A helical surface that mixes charged and greasy side chains poses an awkward problem for an antibody: it has to cover the hydrocarbon without stranding the neighbouring charges away from water. The site here, on small ribosomal subunit protein bS20 from an Omnitrophica bacterium, was such a surface. All the structures and effects below came from a prediction model, so real binding may differ.

The target sequence: MPIKKSALKRMRSDKVRHQSNLSIKNDIKTRVKNLKGLILEKKADQARSALRDVISRLNKAAQKRVMHKNKASRTISRLTKAVSKSGTA

The starting antibody Fv: VH: EVQLQQSGPELVKPGASVKMSCKASGYTFTIDFMHWNKQSHGKSLEWIGYIIMQSGHAGYNHKFKGKATLTVDKSSSTAYMDVRTLTSEDSAVYYCGRGNFFTMDYWGQGTTLTVSS VL: DVLMTQTPLSLPVSLGDQASISCRSSQTLLSSDGDNLLEWYLQKPGQSPKLLIYKASNRASGVPDRFSGSGSGTDFTLKISRVEAEDLGVYYCFQELGLYNTFGGGTKLEIK

Computed backbone of the complex, before any changes:
């Protein structure tokens, strides 16, 4: 099947978009892992600051449709609750 | 266009409770925190707390914990605030504010609460 | 608690003057991403507050460029290069560090 210039351009654009989305997801995973570590170490001020940054990344991922908004919302709520509880021990 | 419509003024007796509302309308793609703020006459703004509109999870300024309770009805996009055991110190204008994260891009018109014997 | 101290409490000006309002926090507002989590709001007489500046120095949509925010860490300034009548009201700084947020005490900008 012959590939036209327009089809080839679309294939390159799709590959760049996929790599960008994967990078966003991996960054979120790393930040969530770090946040959970701060909660475990009972570093409340650092956990609150890290949560702010994770929430920013999750909302951006939902805006870019890298992540469904309902998943982002559930994740934000669970992490916010976890940080809030860690400050009361 | 995002709009926040708050419930009308309330005149209540000390010791009672009041429930006020903030209805959100307009188009949004982002997860929003709804914030509540208090302003006594001639005084500065005080932040009461937030509620995540999608989940109902709320967090409070410790000064207002036990005094205010935040809830949401997701089907109507309406946030509620209950203020209990009212005293004259609760007399204020109460504002809801909505935005992405903790920034309040949009504000309601305010609900005036008067606690009078 | 993060304490937010604004000065002055009242700032009388003539139209066309430059105005400068200070906000100091009891802890750094610098996030791990390098953002200063400080906002400025204006409440005009008889109105709800309106966002002017976010992340210390970014103007919100529709805010004239005569408004500028600056500062980092614990010390922040809002400047108005040429005060107009529509700028009168009470200015509040607000910290959004973490989950526990606070307003400054406010600065009333008024005509001499």
């Amino acid at each position: 099947m012959p590939i036209k210039k327009s089809a080839l351009k679309r294939m390159r654009s799709d590959k760049v978009r996929h790599q960008s989305n994967l990078s966003i997801k991996n960054d979120i995973k790393t930040r969530v892992k770090n946040l959970k570590g701060l909660i475990l170490e009972k570093k409340a001020d650092q956990a609150r600051s890290a949560l702010r940054d994770v929430i920013s990344r999750l909302n951006k991922a939902a805006q870019k449709r890298v992540m469904h908004k309902n998943k982002a919302s559930r994740t934000i709520s669970r992490l916010t609750k976890a940080v809030s509880k860690s400050g009361t021990a | 266009e995002v709009q926040l419509q708050q419930s009308g003024p309330e005149l209540v007796k000390p010791g009672a409770s009041v429930k006020m509302s903030c209805k959100a309308s307009g188009y949004t793609f982002t997860i929003d925190f709804m914030h509540w703020n208090k302003q006594s006459h001639g005084k500065s703004l005080e932040w009461i707390g937030y509620i995540i509109m999608q989940s109902g999870h709320a967090g409070y300024n410790h000064k207002f914990k036990g005094k205010a309770t935040l809830t949401v009805d997701k089907s109507s996009s309406t946030a509620y605030m209950d203020v209990r055991t009212l005293t004259s110190e609760d007399s204020a204008v109460y504002y809801c504010g909505r935005g992405n994260f903790f920034t309040m891009d949009y504000w309601g018109q305010g609900t005036t609460l008067t606690v009078s014997s | 608690d993060v304490l937010m101290t604004q000065t002055p409490l009242s700032l009388p000006v003539s139209l066309g003057d430059q105005a400068s309002i200070s906000c100091r926090s009891s802890q750094t507002l610098l996030s791990s991403d390098g953002d200063n989590l400080l906002e400025w709001y204006l409440q005009k007489p008889g109105q709800s507050p309106k966002l002017l500046i976010y992340k210390a120095s970014n103007r919100a949509s529709g805010v004239p460029d005569r408004f500028s925010g600056s500062g980092s860490g614990t010390d922040f300034t809002l400047k108005i290069s040429r005060v107009e009548a529509e700028d009168l009201g009470v200015y509040y700084c607000f910290q959004e560090l973490g989950l526990y947020n606070t307003f400054g005490g406010g600065t009333k900008l008024e005509i001499k």

HC and LC mark the antibody's heavy and light chain residues, numbered sequentially along each chain, and unmarked residues are the target's. Each variant was built on the best design so far, called the template.

The first variant was LC D33L. This CDR-L1 aspartate formed salt bridges with R31 and R57 but also lay against the like-charged D53. Predicted binding was essentially unchanged. The leucine still met D53, and contacts with R48 appeared elsewhere. Relief from repulsion may have offset the lost salt bridges, and the template stayed as it was.

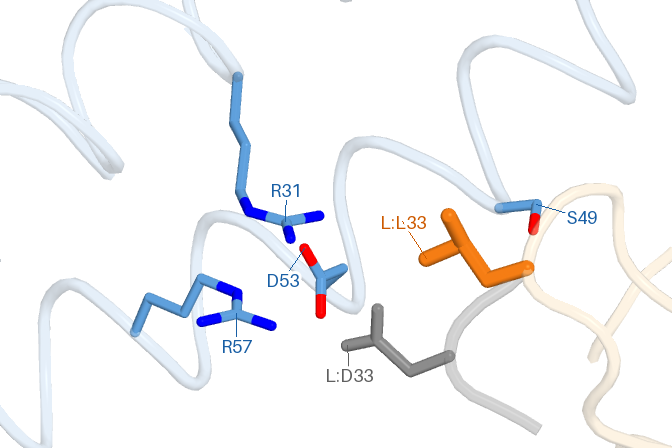
LC D33L with R31, D53 and R57, showing the old side chain in gray, the new one in orange and target residues in blue. Each close-up shows one of several predicted models, with close polar atoms joined by dashes; only those that persist from model to model count as bonds in the text.

Next came HC N100Q, HC F101T and LC D33N together. In CDR-H3, the asparagine had hydrogen bonded to N59 and the phenylalanine had covered I55, S56 and N59, while LC D33 held its salt bridges. Predicted affinity increased, and this became the template. HC Q100 only grazed I55 and N59, HC T101 kept I55, and LC N33 brushed D53. HC F102 and the CDR-L3 backbone gained contacts with R48, but these had also appeared with LC D33L, to no net benefit. No single substitution could take the credit.

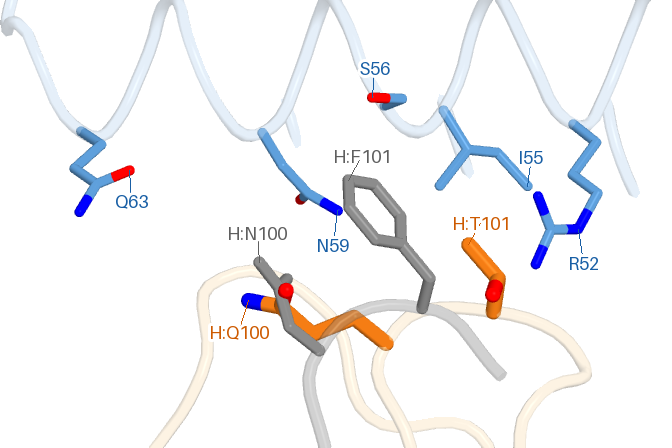
HC F101T and HC N100Q beside I55, S56 and N59.

HC T101Y put a ring back where the threonine touched I55. The variant was predicted to bind worse. The tyrosine met S56 instead, while HC F102 lost R48 and HC T103 lost a hydrogen bond to R52. Its bulk probably disturbed the rest of the loop.

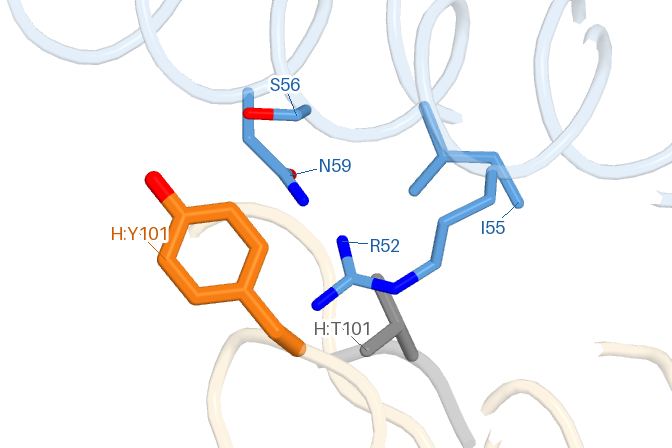
HC T101Y with R52, I55 and S56.

In CDR-H2, HC H57R replaced a histidine resting on T80 and K81. Predicted affinity decreased sharply, and the antibody could not be placed reliably. A long cation beside K81 might have been unfavourable, but there was no dependable structure to check.

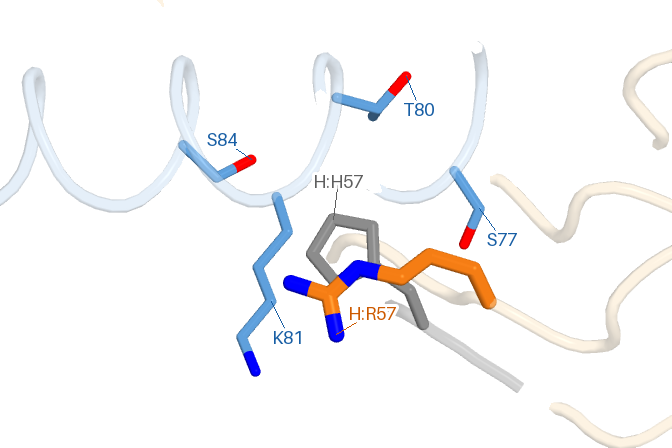
HC H57R near T80 and K81.

HC T30V, HC Q54N and HC T101Y changed residues that had touched K69, skimmed S73 and contacted I55, respectively. The predicted effect was negative. The valine added A62, the asparagine stayed at the edge of S73, and the tyrosine reached I55 and S56. HC T103 again lost its bond to R52, making the tyrosine a plausible cause.

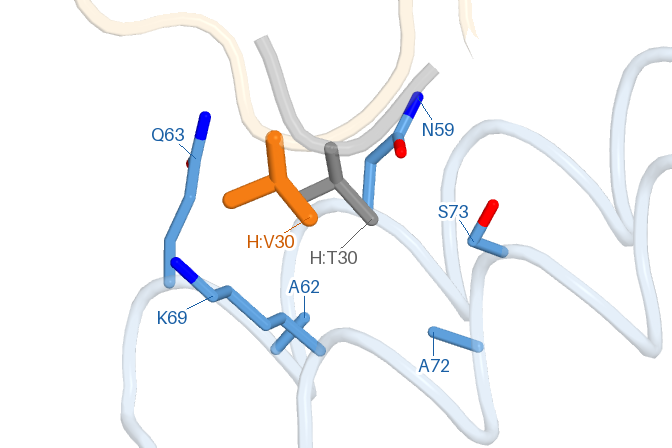
HC T30V with A62, K69 and S73.

Another variant combined HC I31G, LC N33W and LC G98E. The isoleucine had leaned on S73 and I76, the asparagine had brushed D53, and the glycine backbone had hydrogen bonded to R48. It was expected to be a weaker binder. HC G31 made a backbone hydrogen bond to S73, LC W33 lay against D53, and LC E98 formed a salt bridge with R48 close to the acidic D45. Lost hydrophobic contact and added repulsion may have outweighed the new bonds.

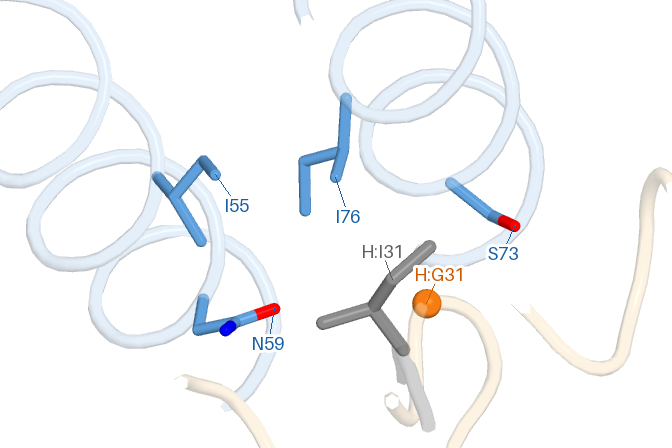
HC I31G beside S73 and I76.

LC L97F altered a CDR-L3 leucine that only just reached D45, R48 and S49. Predicted binding was greatly improved, and the substitution was carried forward. The phenylalanine settled against D45 and S49, and its backbone hydrogen bonded to that of S49. Across the interface, HC F102 gained L51 and I55, and the HC Q100 backbone bonded to N59. Filling a loose spot seemed to seat both chains more snugly.

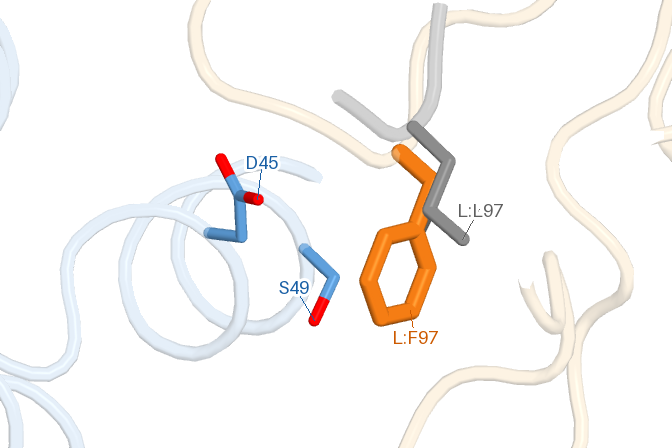
LC L97F with D45 and S49.

HC Y50H, HC F102Q and LC S31T followed. The tyrosine had contacted T80, the phenylalanine had spanned R48, L51 and I55, and the serine had grazed S49. Predicted binding was greatly reduced. The antibody adopted a different pose, with HC H50 hydrogen bonded to E41, HC Q102 against K43 and LC T31 against D45. Trading large aromatic groups for more polar ones probably undermined the earlier arrangement.

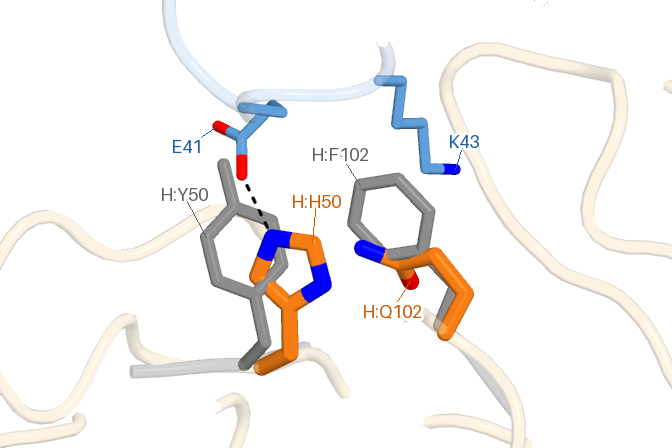
HC F102Q and HC Y50H with E41 and K43, the template overlaid on the variant.

HC F102Y was then joined by LC N33M and LC F97W. Besides HC F102's patch, these involved the hydrogen bond LC N33 now made to D53 and LC F97's hold on D45 and S49. The variant was predicted to bind far worse. The tyrosine hydrogen bonded to R48 and touched R52 but left L51 and I55. The methionine contacted R31 and D53, and the tryptophan D45 and S49, but neither kept its predecessor's hydrogen bond. Any of these losses could have mattered.

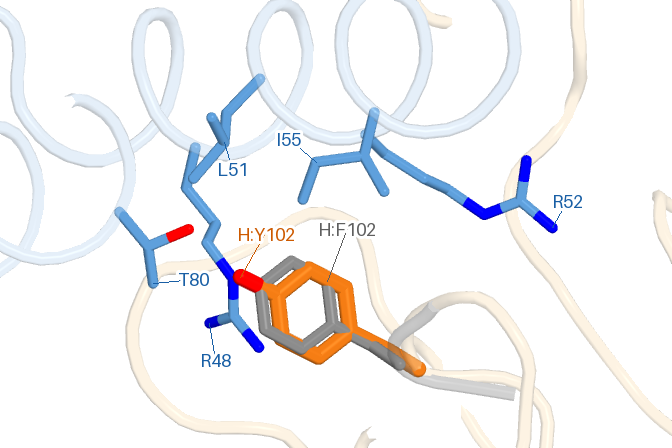
HC F102Y among R48, L51, R52 and I55.

The next combination was HC T101Y, LC G98H and LC L99Y. The threonine now rested on R52, the glycine backbone bonded to R48, and the leucine touched V83 and G87 while its backbone bonded to D45 and R48. Predicted affinity decreased. HC Y101 reached L51, R52, I55 and the R48 backbone, LC H98 added a hydrogen bond to D45, and LC Y99 moved onto R48 and T88. HC F102 lost L51, so the new contacts may have displaced more useful ones.

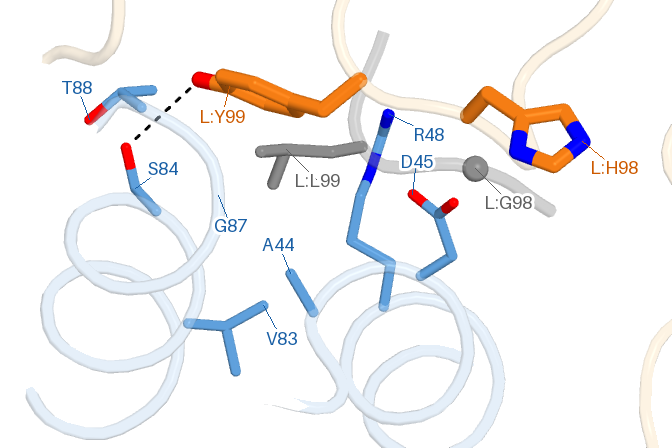
LC L99Y and LC G98H with D45, R48, V83 and T88.

HC T101N exchanged the threonine on R52 for another small polar residue. The predicted effect was about neutral, and the template was retained. Asparagine kept the R52 contact, although HC F102 lost I55. Modest size appeared to matter more here than exact shape.

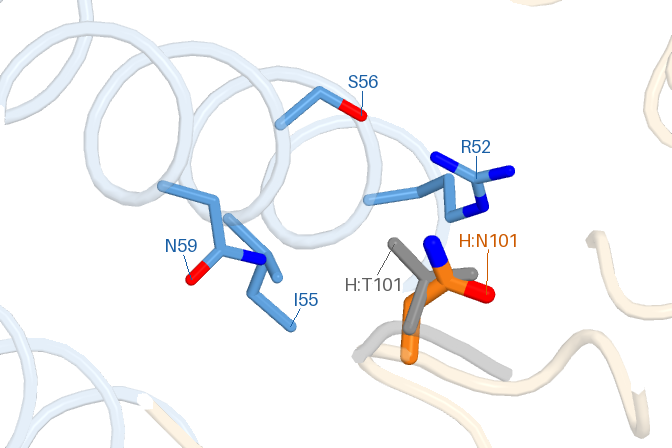
HC T101N beside R52 and I55.

HC F33W enlarged a CDR-H1 ring nestled among I55, I76 and T80. This was expected to be a much weaker binder. The tryptophan kept I55 and T80 but lost I76. Backbone bonds to S73 and N59 also disappeared, as did HC F102's contact with L51, suggesting that the indole nudged the heavy chain out of place.

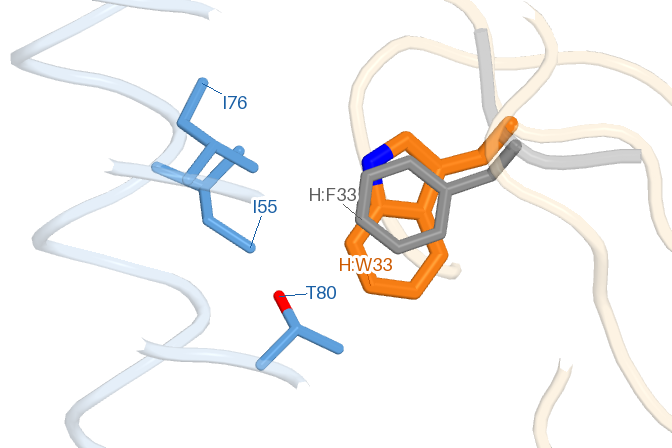
HC F33W with I55, I76 and T80.

HC I31F, HC G59T and HC F102I involved all three heavy chain loops. The isoleucine had met S73 and I76, the glycine had skirted S84, and the phenylalanine had covered R48, L51 and I55. The predicted effect was strongly negative. No trustworthy pose emerged, so contacts could not explain the result.

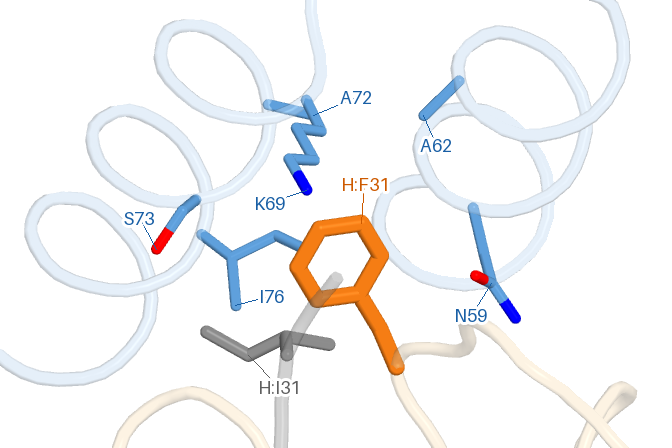
HC I31F near S73 and I76.

HC F102G, on its own, removed the ring from R48, L51 and I55. Predicted affinity decreased steeply, and the model found no convincing placement. The likely reason was the loss of a hydrophobic anchor, perhaps compounded by a floppier loop.

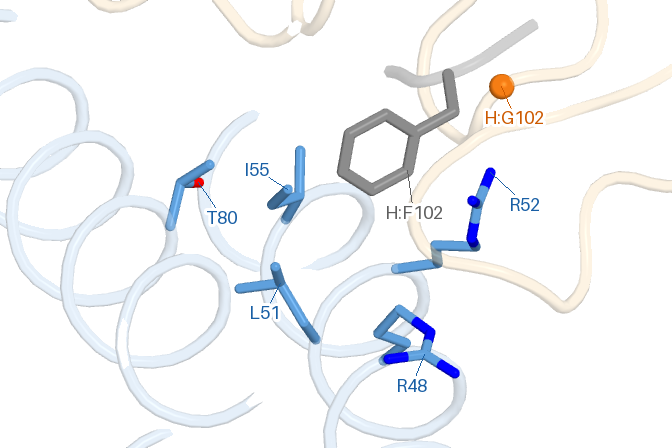
HC F102G with R48, L51 and I55.

LC G98E was also tried alone, at the glycine whose backbone bonded to R48. It was predicted to bind much worse. That bond survived, but no salt bridge formed this time, and the heavy chain lost its backbone bonds to S73 and N59 and its contact with L51. The loop may have depended on glycine's small size or backbone freedom.

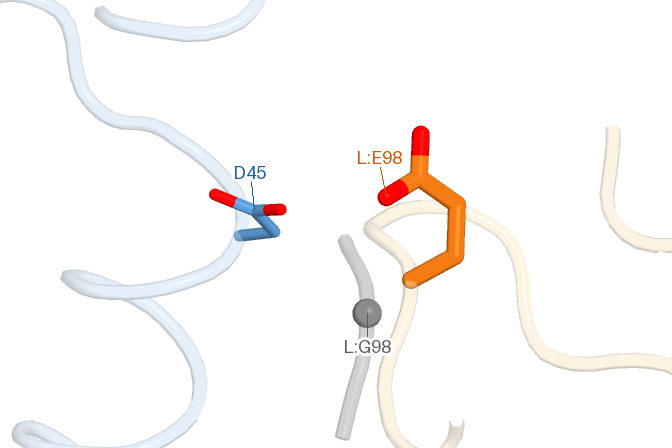
LC G98E beside D45.

HC T101R placed a long, positive side chain where threonine touched R52. Predicted binding was sharply reduced. The arginine lay against S56 instead, and contacts with S73, D53 and V83 were lost elsewhere. Bulk was a likely problem, as with tyrosine, and repulsion from R52 may have added to it.

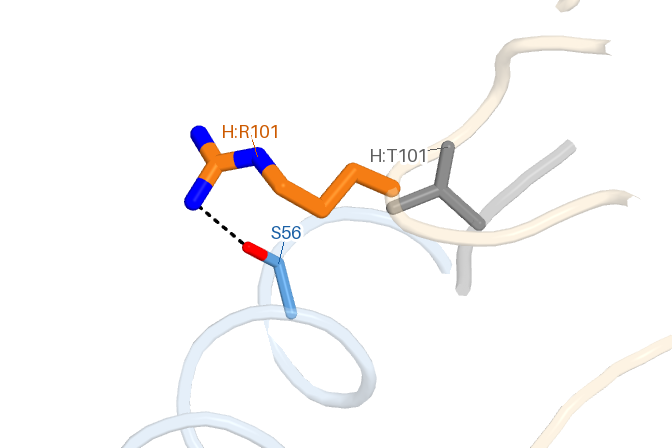
HC T101R with S56, the template overlaid on the variant.

HC I52M, LC G98D and LC L99Y replaced the isoleucine on S77 and T80, the glycine bonded to R48, and the leucine on V83 and G87. The variant was expected to be a far weaker binder. Its pose was too uncertain to interpret, though the outcome agreed with the other replacements of LC G98.

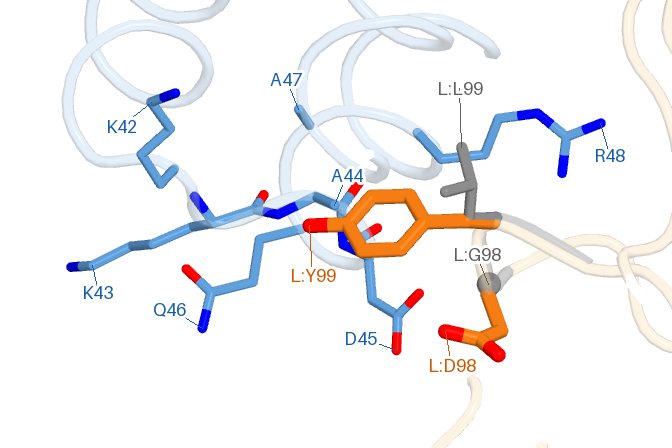
LC L99Y and LC G98D near A44, D45 and R48, the variant overlaid on the template's pose.

LC D35E lengthened a CDR-L1 acid lying close to D53. Predicted binding was about unchanged, and the substitution was not kept. Glutamate left the same charge near D53, presumably preserving any repulsion.

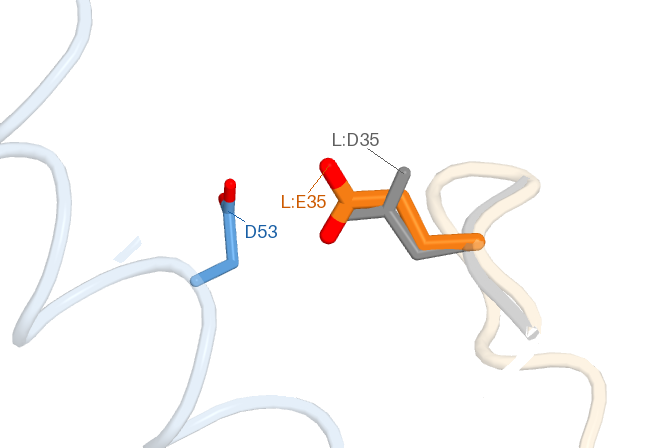
LC D35E with D53.

The best design overall carried HC N100Q, HC F101T, LC D33N and LC L97F, and was predicted to bind far better than the starting antibody.

Its sequence: VH: EVQLQQSGPELVKPGASVKMSCKASGYTFTIDFMHWNKQSHGKSLEWIGYIIMQSGHAGYNHKFKGKATLTVDKSSSTAYMDVRTLTSEDSAVYYCGRGQTFTMDYWGQGTTLTVSS VL: DVLMTQTPLSLPVSLGDQASISCRSSQTLLSSNGDNLLEWYLQKPGQSPKLLIYKASNRASGVPDRFSGSGSGTDFTLKISRVEAEDLGVYYCFQEFGLYNTFGGGTKLEIK

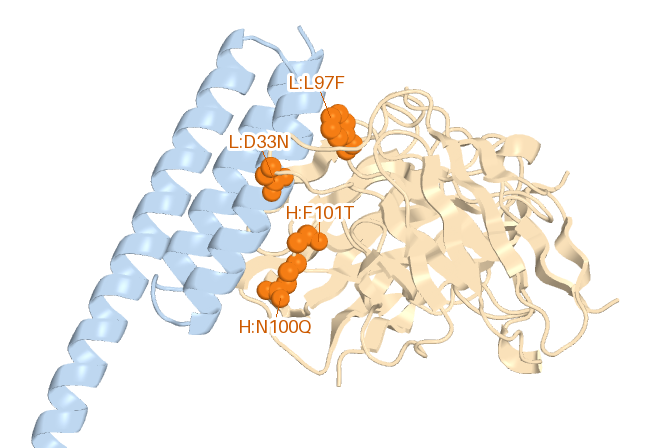
The final complex, with the target in pale blue, the antibody in pale orange and the side chains that differ from the start as orange spheres.

Taken together, the predictions favored closely fitted phenylalanines: HC F102 over R48, L51 and I55, HC F33 among I55, I76 and T80, and LC F97 against D45 and S49. Around them, the favored design had CDR-H2 along S77, T80 and K81, a leucine at LC 99 reaching V83, and a salt bridge from LC E96 to R52. Hydrogen bonds from the CDR-L3 backbone met D45, R48 and S49, and a neutral amide at LC 33 partnered D53, although its contribution was never isolated.

The predictions also favored a small polar residue at HC 101 and glycine at LC 98. They argued against arginine at HC 57 or HC 101, tyrosine at HC 101, tryptophan at HC 33, an acid at LC 98, and stripping the ring from HC 102. Added bulk was expected to help at the loosely fitting LC 97, but was generally best avoided where a side chain already sat snugly.